Engineer: The target is a carrier domain-containing protein from Actinomycetes, possibly just one domain of it: MQSETQSMIENVARKNLARVLESDVAPGDLDLDTDLAGDYGLTSLNKVVFLMSACDEAGVSLASFTEPDVAGMTTLREVTEALTRHAGEVA

The starting minibinder is: SMEIKRKVRKHLLLFSEFPQIKAPDAFAYSLWYLLDGVKVPLDEVIEELKKVYEGAEEAIEEVKGVSEEKYKKALELRKVTKELIELLKKEAAN

Computed backbone of the complex, before any changes:
Amino acid sequence: MQSETQSMIENVARKNLARVLESDVAPGDLDLDTDLAGDYGLTSLNKVVFLMSACDEAGVSLASFTEPDVAGMTTLREVTEALTRHAGEVA
Amino acid sequence: SMEIKRKVRKHLLLFSEFPQIKAPDAFAYSLWYLLDGVKVPLDEVIEELKKVYEGAEEAIEEVKGVSEEKYKKALELRKVTKELIELLKKEAAN
């Protein structure tokens, strides 16, 4: 049901995460449940960049996320789900 | 202001390409607040940006003659960082 929007947003999130990690890992090979900071080594700065870029590409307002929201999303799955939720609130 | 938000976006994109330049978590979250339009202690952000400016000067020398693309981005990072410092100084003076 959400598969079309969620798939698009997941692809956006994967692409933007891969870019900031400077990893050879393809976007499709990133694990949805790996800890972004602890396991992928995502710095707070790169997390901000990742989220800013993902929001811009997904058409989600940055105002949808407070700093506690940003700090609290620790996996790619959580980011994808949050972006999907806010994409649905555009009306 | 929209000019500050636009500069912060550009700064973040450039800065992310230079992982050798470190910044504290508090700086990252202050930049998020600026993107969101929330007021932050501008003096603290300016001081961290000055450190990024110094890091960009080091990066320029590190990539000079190694990668023309990275060299141009390091020059641009230095420029945008300085422009953002000046914008925030104006904002703090108001």
């Amino acid at each position: 049901m959400q598969s079309e929007t969620q798939s698009m947003i997941e692809n956006v999130a994967r692409k933007n995460l891969a870019r900031v990690l400077e990893s050879d890992v393809a976007p499709g090979d990133l694990d949805l449940d790996t800890d972004l900071a602890g396991d992928y080594g995502l710095t707070s700065l790169n997390k901000v960049v990742f989220l800013m870029s993902a929001c811009d590409e997904a058409g989600v307002s940055l105002a949808s996320f407070t700093e506690p929201d940003v700090a609290g999303m620790t996996t790619l799955r959580e980011v994808t789900e949050a972006l999907t939720r806010h994409a649905g609130e555009v009306a | 202001s929209m000019e500050i938000k636009r500069k912060v976006r550009k700064h973040l994109l450039l800065f992310s390409e230079f992982p050798q330049i470190k910044a504290p978590d508090a700086f990252a979250y202050s930049l998020w607040y600026l993107l969101d339009g929330v007021k932050v202690p501008l003096d603290e952000v300016i001081e961290e940006l000055k450190k990024v400016y110094e890091g960009a000067e080091e990066a320029i020398e590190e990539v000079k003659g190694v990668s023309e693309e990275k060299y141009k981005k390091a020059l641009e990072l230095r420029k945008v960082t300085k422009e953002l410092i000046e914008l925030l100084k104006k904002e703090a003076a108001n």

Analyst: Every structure and binding outcome here is a computer prediction, not a measurement.

Engineer: In the binder's first helix, Arg9 lies against the target's Met52 and forms a salt bridge with its Asp56. What does R9M do?

Analyst: This design is predicted to bind far more weakly than the start, which remains the incumbent. It cannot be placed on the target with confidence. Methionine is long but uncharged, so the lost salt bridge is the likely cause.

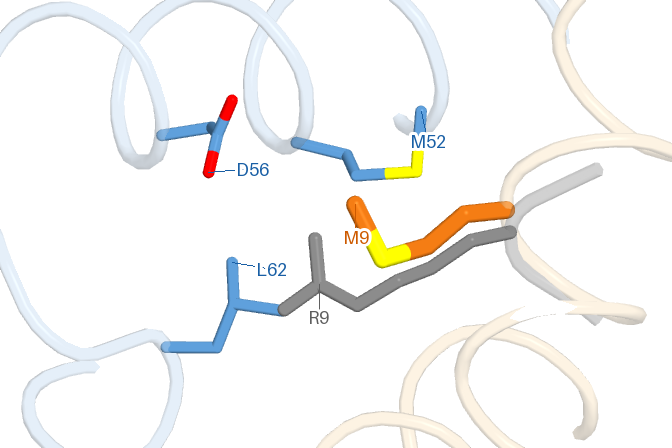
R9M near target Met52, Asp56 and Leu62, with the old side chain gray, the new one orange and target residues blue. In every panel, a dashed line is a polar contact in that particular model; the description keeps to bonds found in a majority of the models.

Engineer: Binder Glu17, in the same helix, only grazes the target's Glu22. How does E17F fare?

Analyst: The predicted effect is negative. The phenylalanine just brushes target Arg19, and binder Trp32 loses its hydrogen bond to the backbone of target Phe65. The ring probably finds too little to bury itself against at this edge.

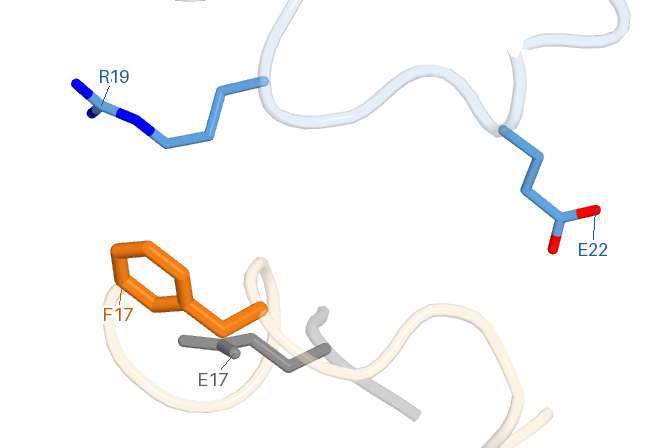
E17F beside target Arg19 and Glu22.

Engineer: What about L12V? Leu12, in the binder's first helix, rests on target Leu45, Val48, Val49 and Met52.

Analyst: It is predicted to be harmless, but brings no gain and is not kept. Of those partners, valine retains only Val49, which suggests that a smaller hydrophobic side chain is enough here.

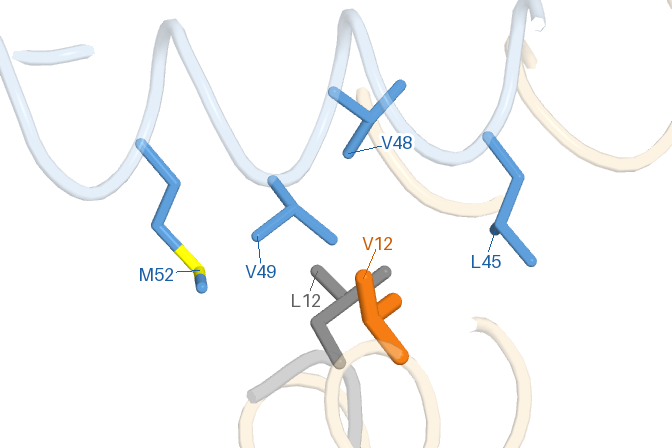
L12V among target Leu45, Val48, Val49 and Met52.

Engineer: Suppose R9M comes with A28E. Binder Arg9 meets target Met52 and Asp56, while Ala28, in the binder's second helix, touches target Ser44 and Leu45.

Analyst: That design is a far poorer predicted binder, with no reliable bound arrangement. R9M has this effect alone, so the pair says little about glutamate at position 28.

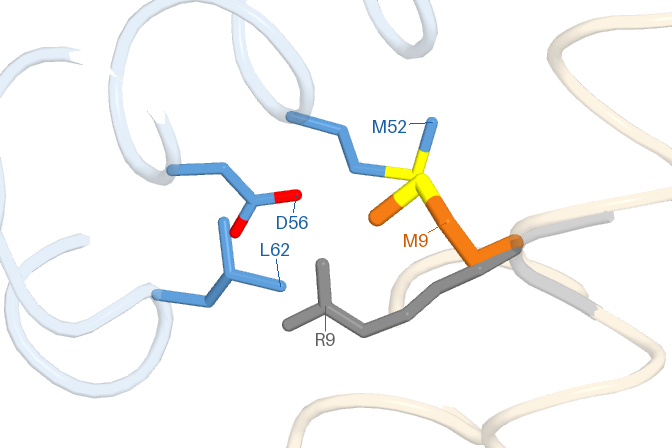
R9M near target Met52, Asp56 and Leu62, with the variant laid onto the incumbent's pose.

Engineer: Trp32, in the binder's second helix, nestles among target Val48, Leu51, Leu62, Phe65 and Val70, and hydrogen bonds to that phenylalanine's backbone. What happens with W32Y?

Analyst: It is predicted to bind worse. Tyrosine hydrogen bonds to the backbone of target Leu62 and Phe65, but gives up the packing against Leu51 and Phe65. The larger indole probably fills this hydrophobic pocket in a way that extra polar bonding cannot replace.

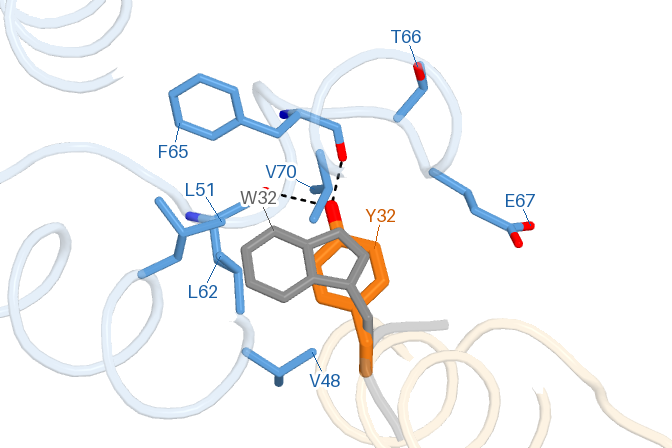
W32Y among target Val48, Leu51, Leu62, Phe65 and Val70.

Engineer: Its neighbour in the binder, Tyr33, leans on target Glu67. What does Y33G do?

Analyst: The design is predicted to bind far more tightly and becomes the incumbent, so Y33G carries forward. Glycine makes no lasting contact with the target, so its contacts do not explain the gain. Possibly the bulky ring hinders the helix from settling against the target.

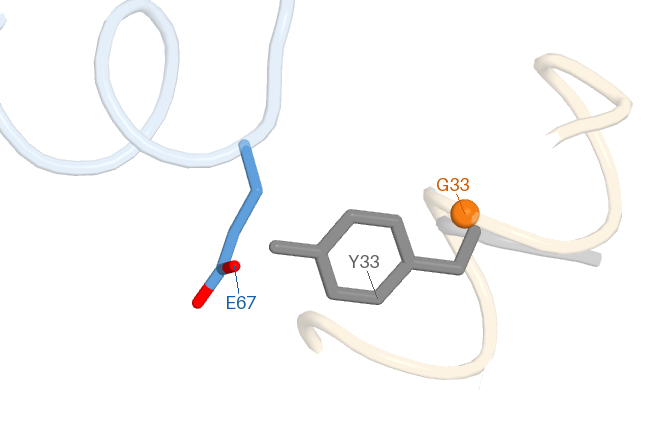
Y33G beside target Glu67.

Engineer: In the binder's first helix, Phe15 touches target Leu45. How does F15W compare with the incumbent?

Analyst: It is a poorer predicted binder. Tryptophan still meets target Leu45, but binder Ala28 loses touch with that residue, while binder Ser16 picks up target Val49. The bigger ring may shift how the helices sit.

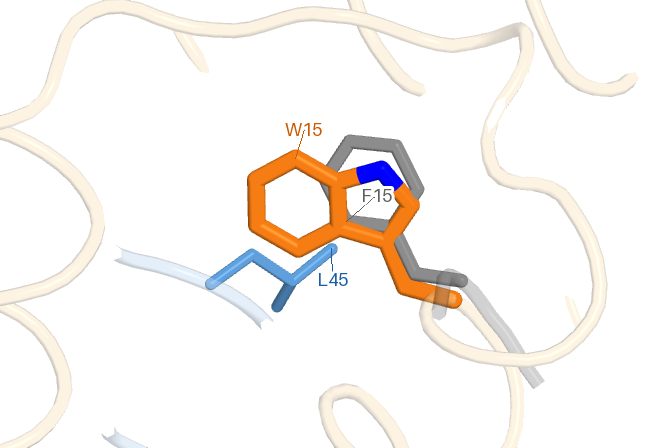
F15W beside target Leu45.

Engineer: And L12V on this background, where binder Leu12 contacts target Val48, Val49 and Met52?

Analyst: Predicted binding is about the same, and the incumbent stays. Valine holds on to target Val48 and Val49 but falls short of Met52. Again, this position does not seem to need leucine's full reach.

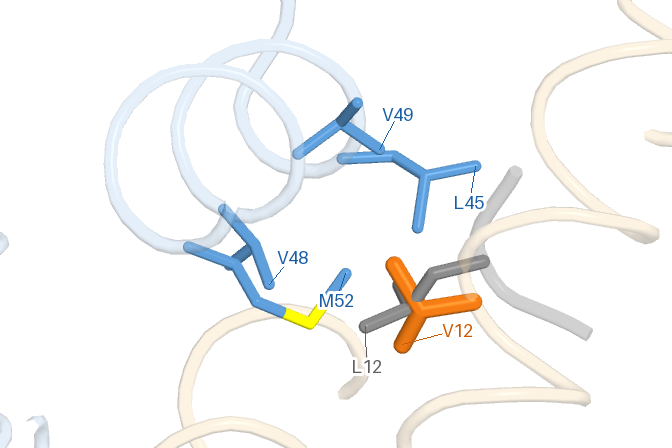
L12V with target Leu45, Val48, Val49 and Met52.

Engineer: Take D25S with A28T, both in the binder's second helix. Asp25 touches and hydrogen bonds to target Ser44, and Ala28 sits against target Ser44 and Leu45.

Analyst: Together they are predicted to be harmful. The new serine hardly reaches target Ser44, while the threonine hydrogen bonds to it and keeps alanine's contacts. Binder Ser16 gains target Leu45, but binder Leu12 and Leu35 lose target Val49 and Met52, respectively. Moving the hydrogen bond may disturb the packing, though neither mutation can be blamed alone.

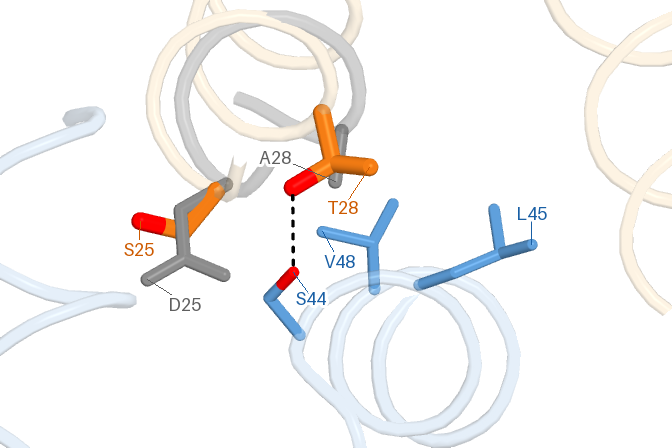
D25S and A28T near target Ser44, Leu45 and Val48.

Engineer: Further along that binder helix, Leu35 lies against target Met52 and Leu62. What comes of L35I?

Analyst: The design is predicted to bind more weakly. Isoleucine keeps target Leu62 but loses Met52. It is the same size as leucine and branches closer to the backbone, so shape probably matters here as well as hydrophobicity.

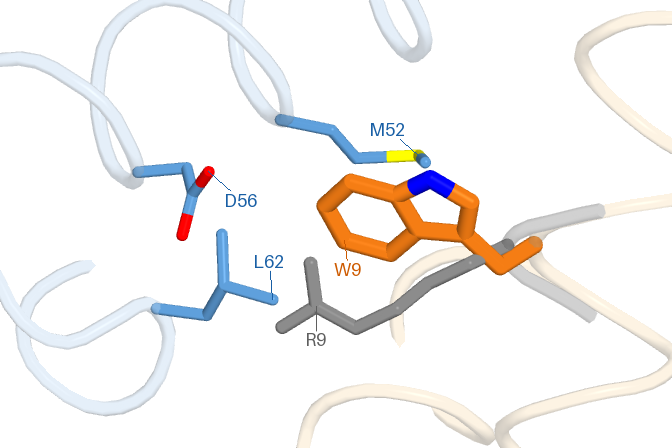
L35I beside target Met52 and Leu62.

Engineer: What about D25Y, replacing the binder aspartate that contacts and hydrogen bonds to target Ser44?

Analyst: The predicted effect is strongly negative, and no trustworthy pose emerges. A large aromatic ring plausibly cannot reproduce the close polar contact that the short aspartate makes.

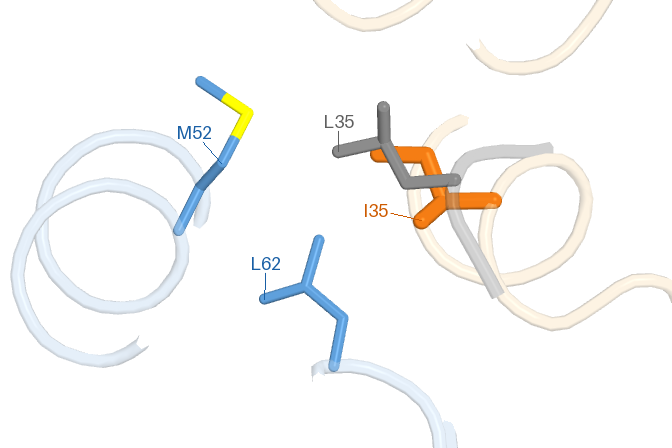
D25Y near target Ser44, Glu67 and Ala71.

Engineer: Back at binder Leu12, which touches target Val48, Val49 and Met52, how does L12M fare?

Analyst: It is predicted to bind far worse. Methionine touches the same residues, so the contacts offer no explanation. Since valine is tolerated, the site may prefer a compact, branched side chain to a long, flexible one.

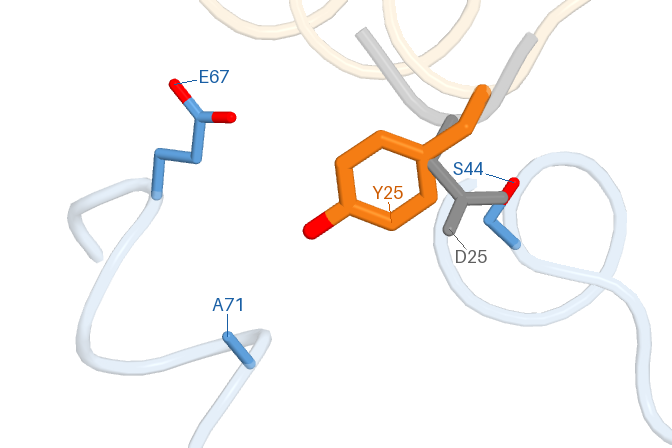
L12M among target Leu45, Val48, Val49 and Met52.

Engineer: Suppose F15W is paired with A28I. Binder Phe15 meets target Leu45, and binder Ala28 meets target Ser44 and Leu45.

Analyst: Predicted binding is essentially unchanged, so neither is kept. Both positions retain their partners and isoleucine adds target Val48, while binder Leu12 and Asp25 lose packing against target Val49 and Ser44, respectively. Because F15W alone is predicted to be harmful, A28I appears to compensate, perhaps through its added hydrophobic contact.

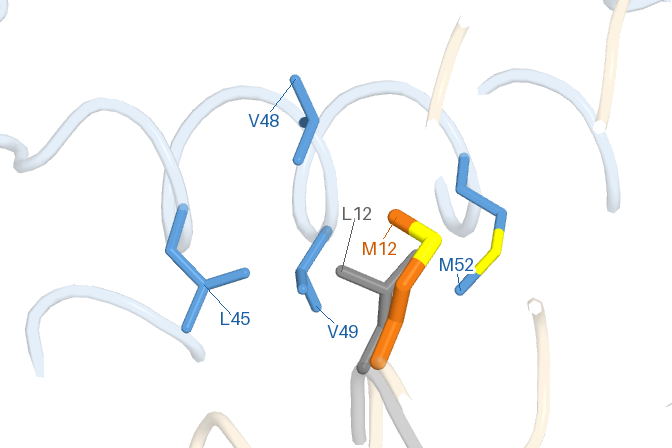
A28I near target Ser44, Leu45 and Val48.

Engineer: Asp36, in the binder's second helix, only skims target Leu62, Ala63, Phe65 and Thr66. What does D36A do?

Analyst: This is a better predicted binder, and D36A joins Y33G in the incumbent. Alanine makes only glancing contact with target Leu62, Ala63 and Phe65. The benefit may come from removing a charge that is costly to strip of water beside a largely nonpolar patch.

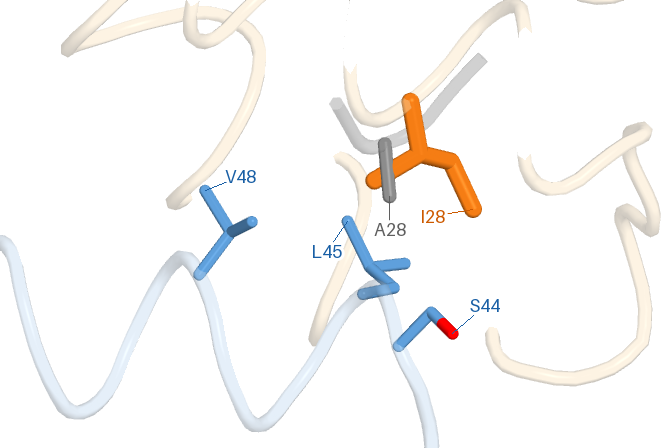
D36A near target Leu62, Ala63, Phe65 and Thr66.

Engineer: What about F15H with V38E? Binder Phe15 rests on target Leu45, while Val38, in a binder loop, has no consistent target contact.

Analyst: The predicted effect is positive, and both mutations pass into the incumbent. Histidine keeps target Leu45. Glutamate lies against target Thr66 and hydrogen bonds to the backbone of target Glu67, despite the like charge nearby. Binder Tyr29 also gains target Val48, and binder Ala28 loses target Leu45. The new loop contact may help, but the credit cannot be divided between the mutations.

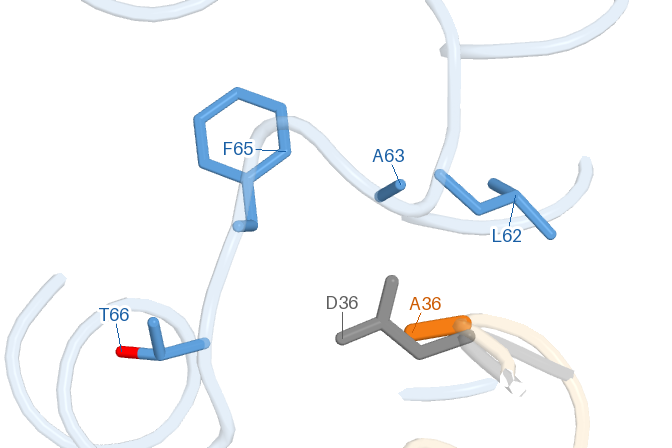
V38E beside target Phe65, Thr66 and Glu67.

Engineer: Tyr29, in the binder's second helix, now touches target Ser44, Val48, Val70 and Ala71, and hydrogen bonds to that serine. How does Y29F do?

Analyst: It is predicted to be harmless, and the incumbent stands. Phenylalanine loses the hydrogen bond and target Val48 but keeps the rest, while target Leu45 trades contact with binder Leu12 for binder Ala28. The hydroxyl seems dispensable.

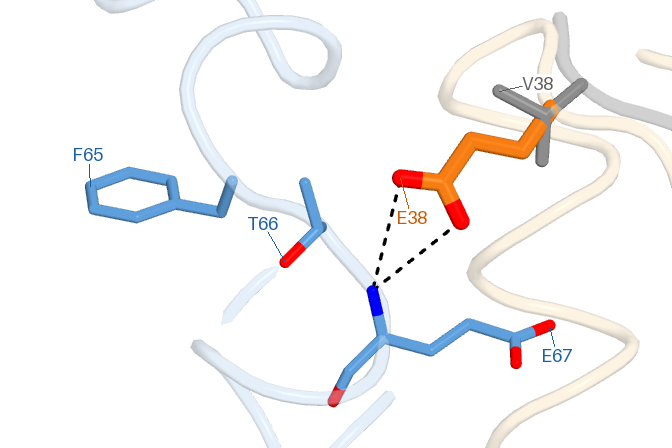
Y29F among target Ser44, Val48, Val70 and Ala71.

Engineer: Consider H15F with L35W. Binder His15 contacts target Leu45, and binder Leu35 contacts target Met52 and Leu62.

Analyst: The pair is predicted to bind far more weakly. Both new residues keep those partners, but binder Leu12 loses target Leu45 and Val49, while binder Ala28 regains target Leu45. Tryptophan's bulk may wedge the surfaces apart, although the return to phenylalanine could also contribute.

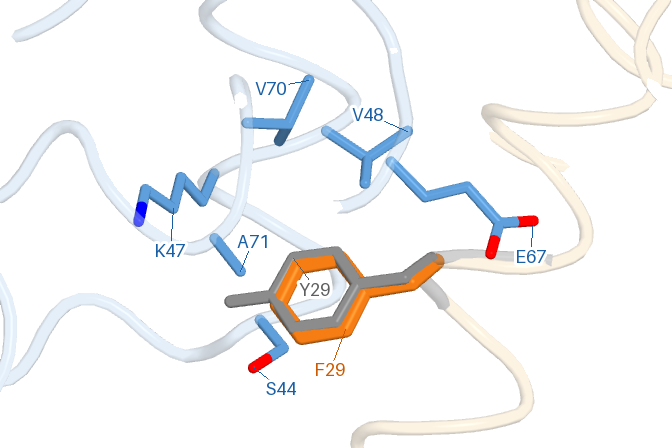
L35W beside target Met52 and Leu62.

Engineer: And E38R? In the binder loop, Glu38 touches target Thr66 and bonds to the backbone of target Glu67, close to its negative charge.

Analyst: Predicted binding hardly changes, so glutamate stays. Arginine forms a salt bridge with target Glu67 and hydrogen bonds to the backbone of target Ala63 and Phe65. The backbone of binder Gly33 also bonds to target Glu67, while binder Tyr29 loses target Val48. Competition from water may leave these polar gains worth little.

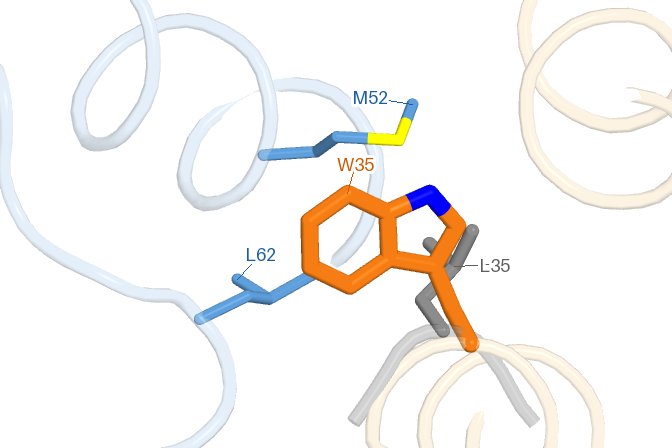
E38R near target Ala63, Phe65, Thr66 and Glu67.



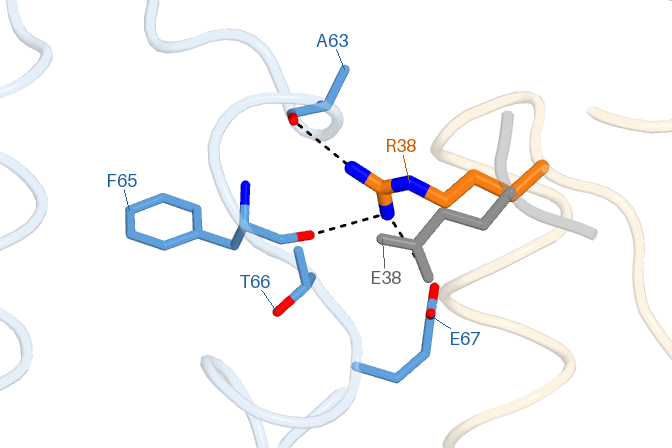
E38R is shown in close-up with target Ala63, Phe65, Thr66 and Glu67.

Engineer: Which design ranks highest overall?

Analyst: The one carrying F15H, Y33G, D36A and V38E, which is predicted to bind far better than the start and has a confidently modelled interface: SMEIKRKVRKHLLLHSEFPQIKAPDAFAYSLWGLLAGEKVPLDEVIEELKKVYEGAEEAIEEVKGVSEEKYKKALELRKVTKELIELLKKEAAN

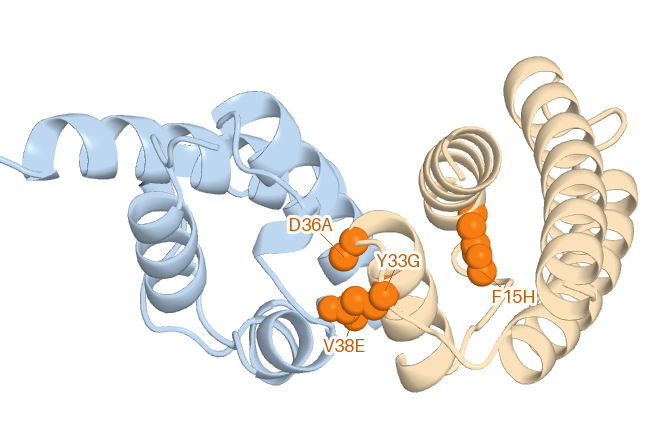
The whole final complex, with the target pale blue, the binder pale orange and side chains that differ from the start as orange spheres.

Engineer: What does this target want from a binder?

Analyst: The predictions favor a closely fitted hydrophobic core with polar anchors around it. On the binder, that means tryptophan at 32 for the pocket around target Leu51 and Phe65, leucine at 35 for target Met52 and Leu62, and leucine or valine at 12. The anchors are binder Arg9, paired with target Asp56, and binder Asp25, bonded to target Ser44.

They also favor small residues at binder positions 33 and 36, and histidine at 15 together with a long polar residue at 38, where either charge serves. Position 29 accepts tyrosine or phenylalanine. They argue against hydrophobic replacements at 9, aromatic rings at 17, 25 or 33, methionine at 12, tyrosine at 32, isoleucine and possibly tryptophan at 35, and tryptophan on its own at 15.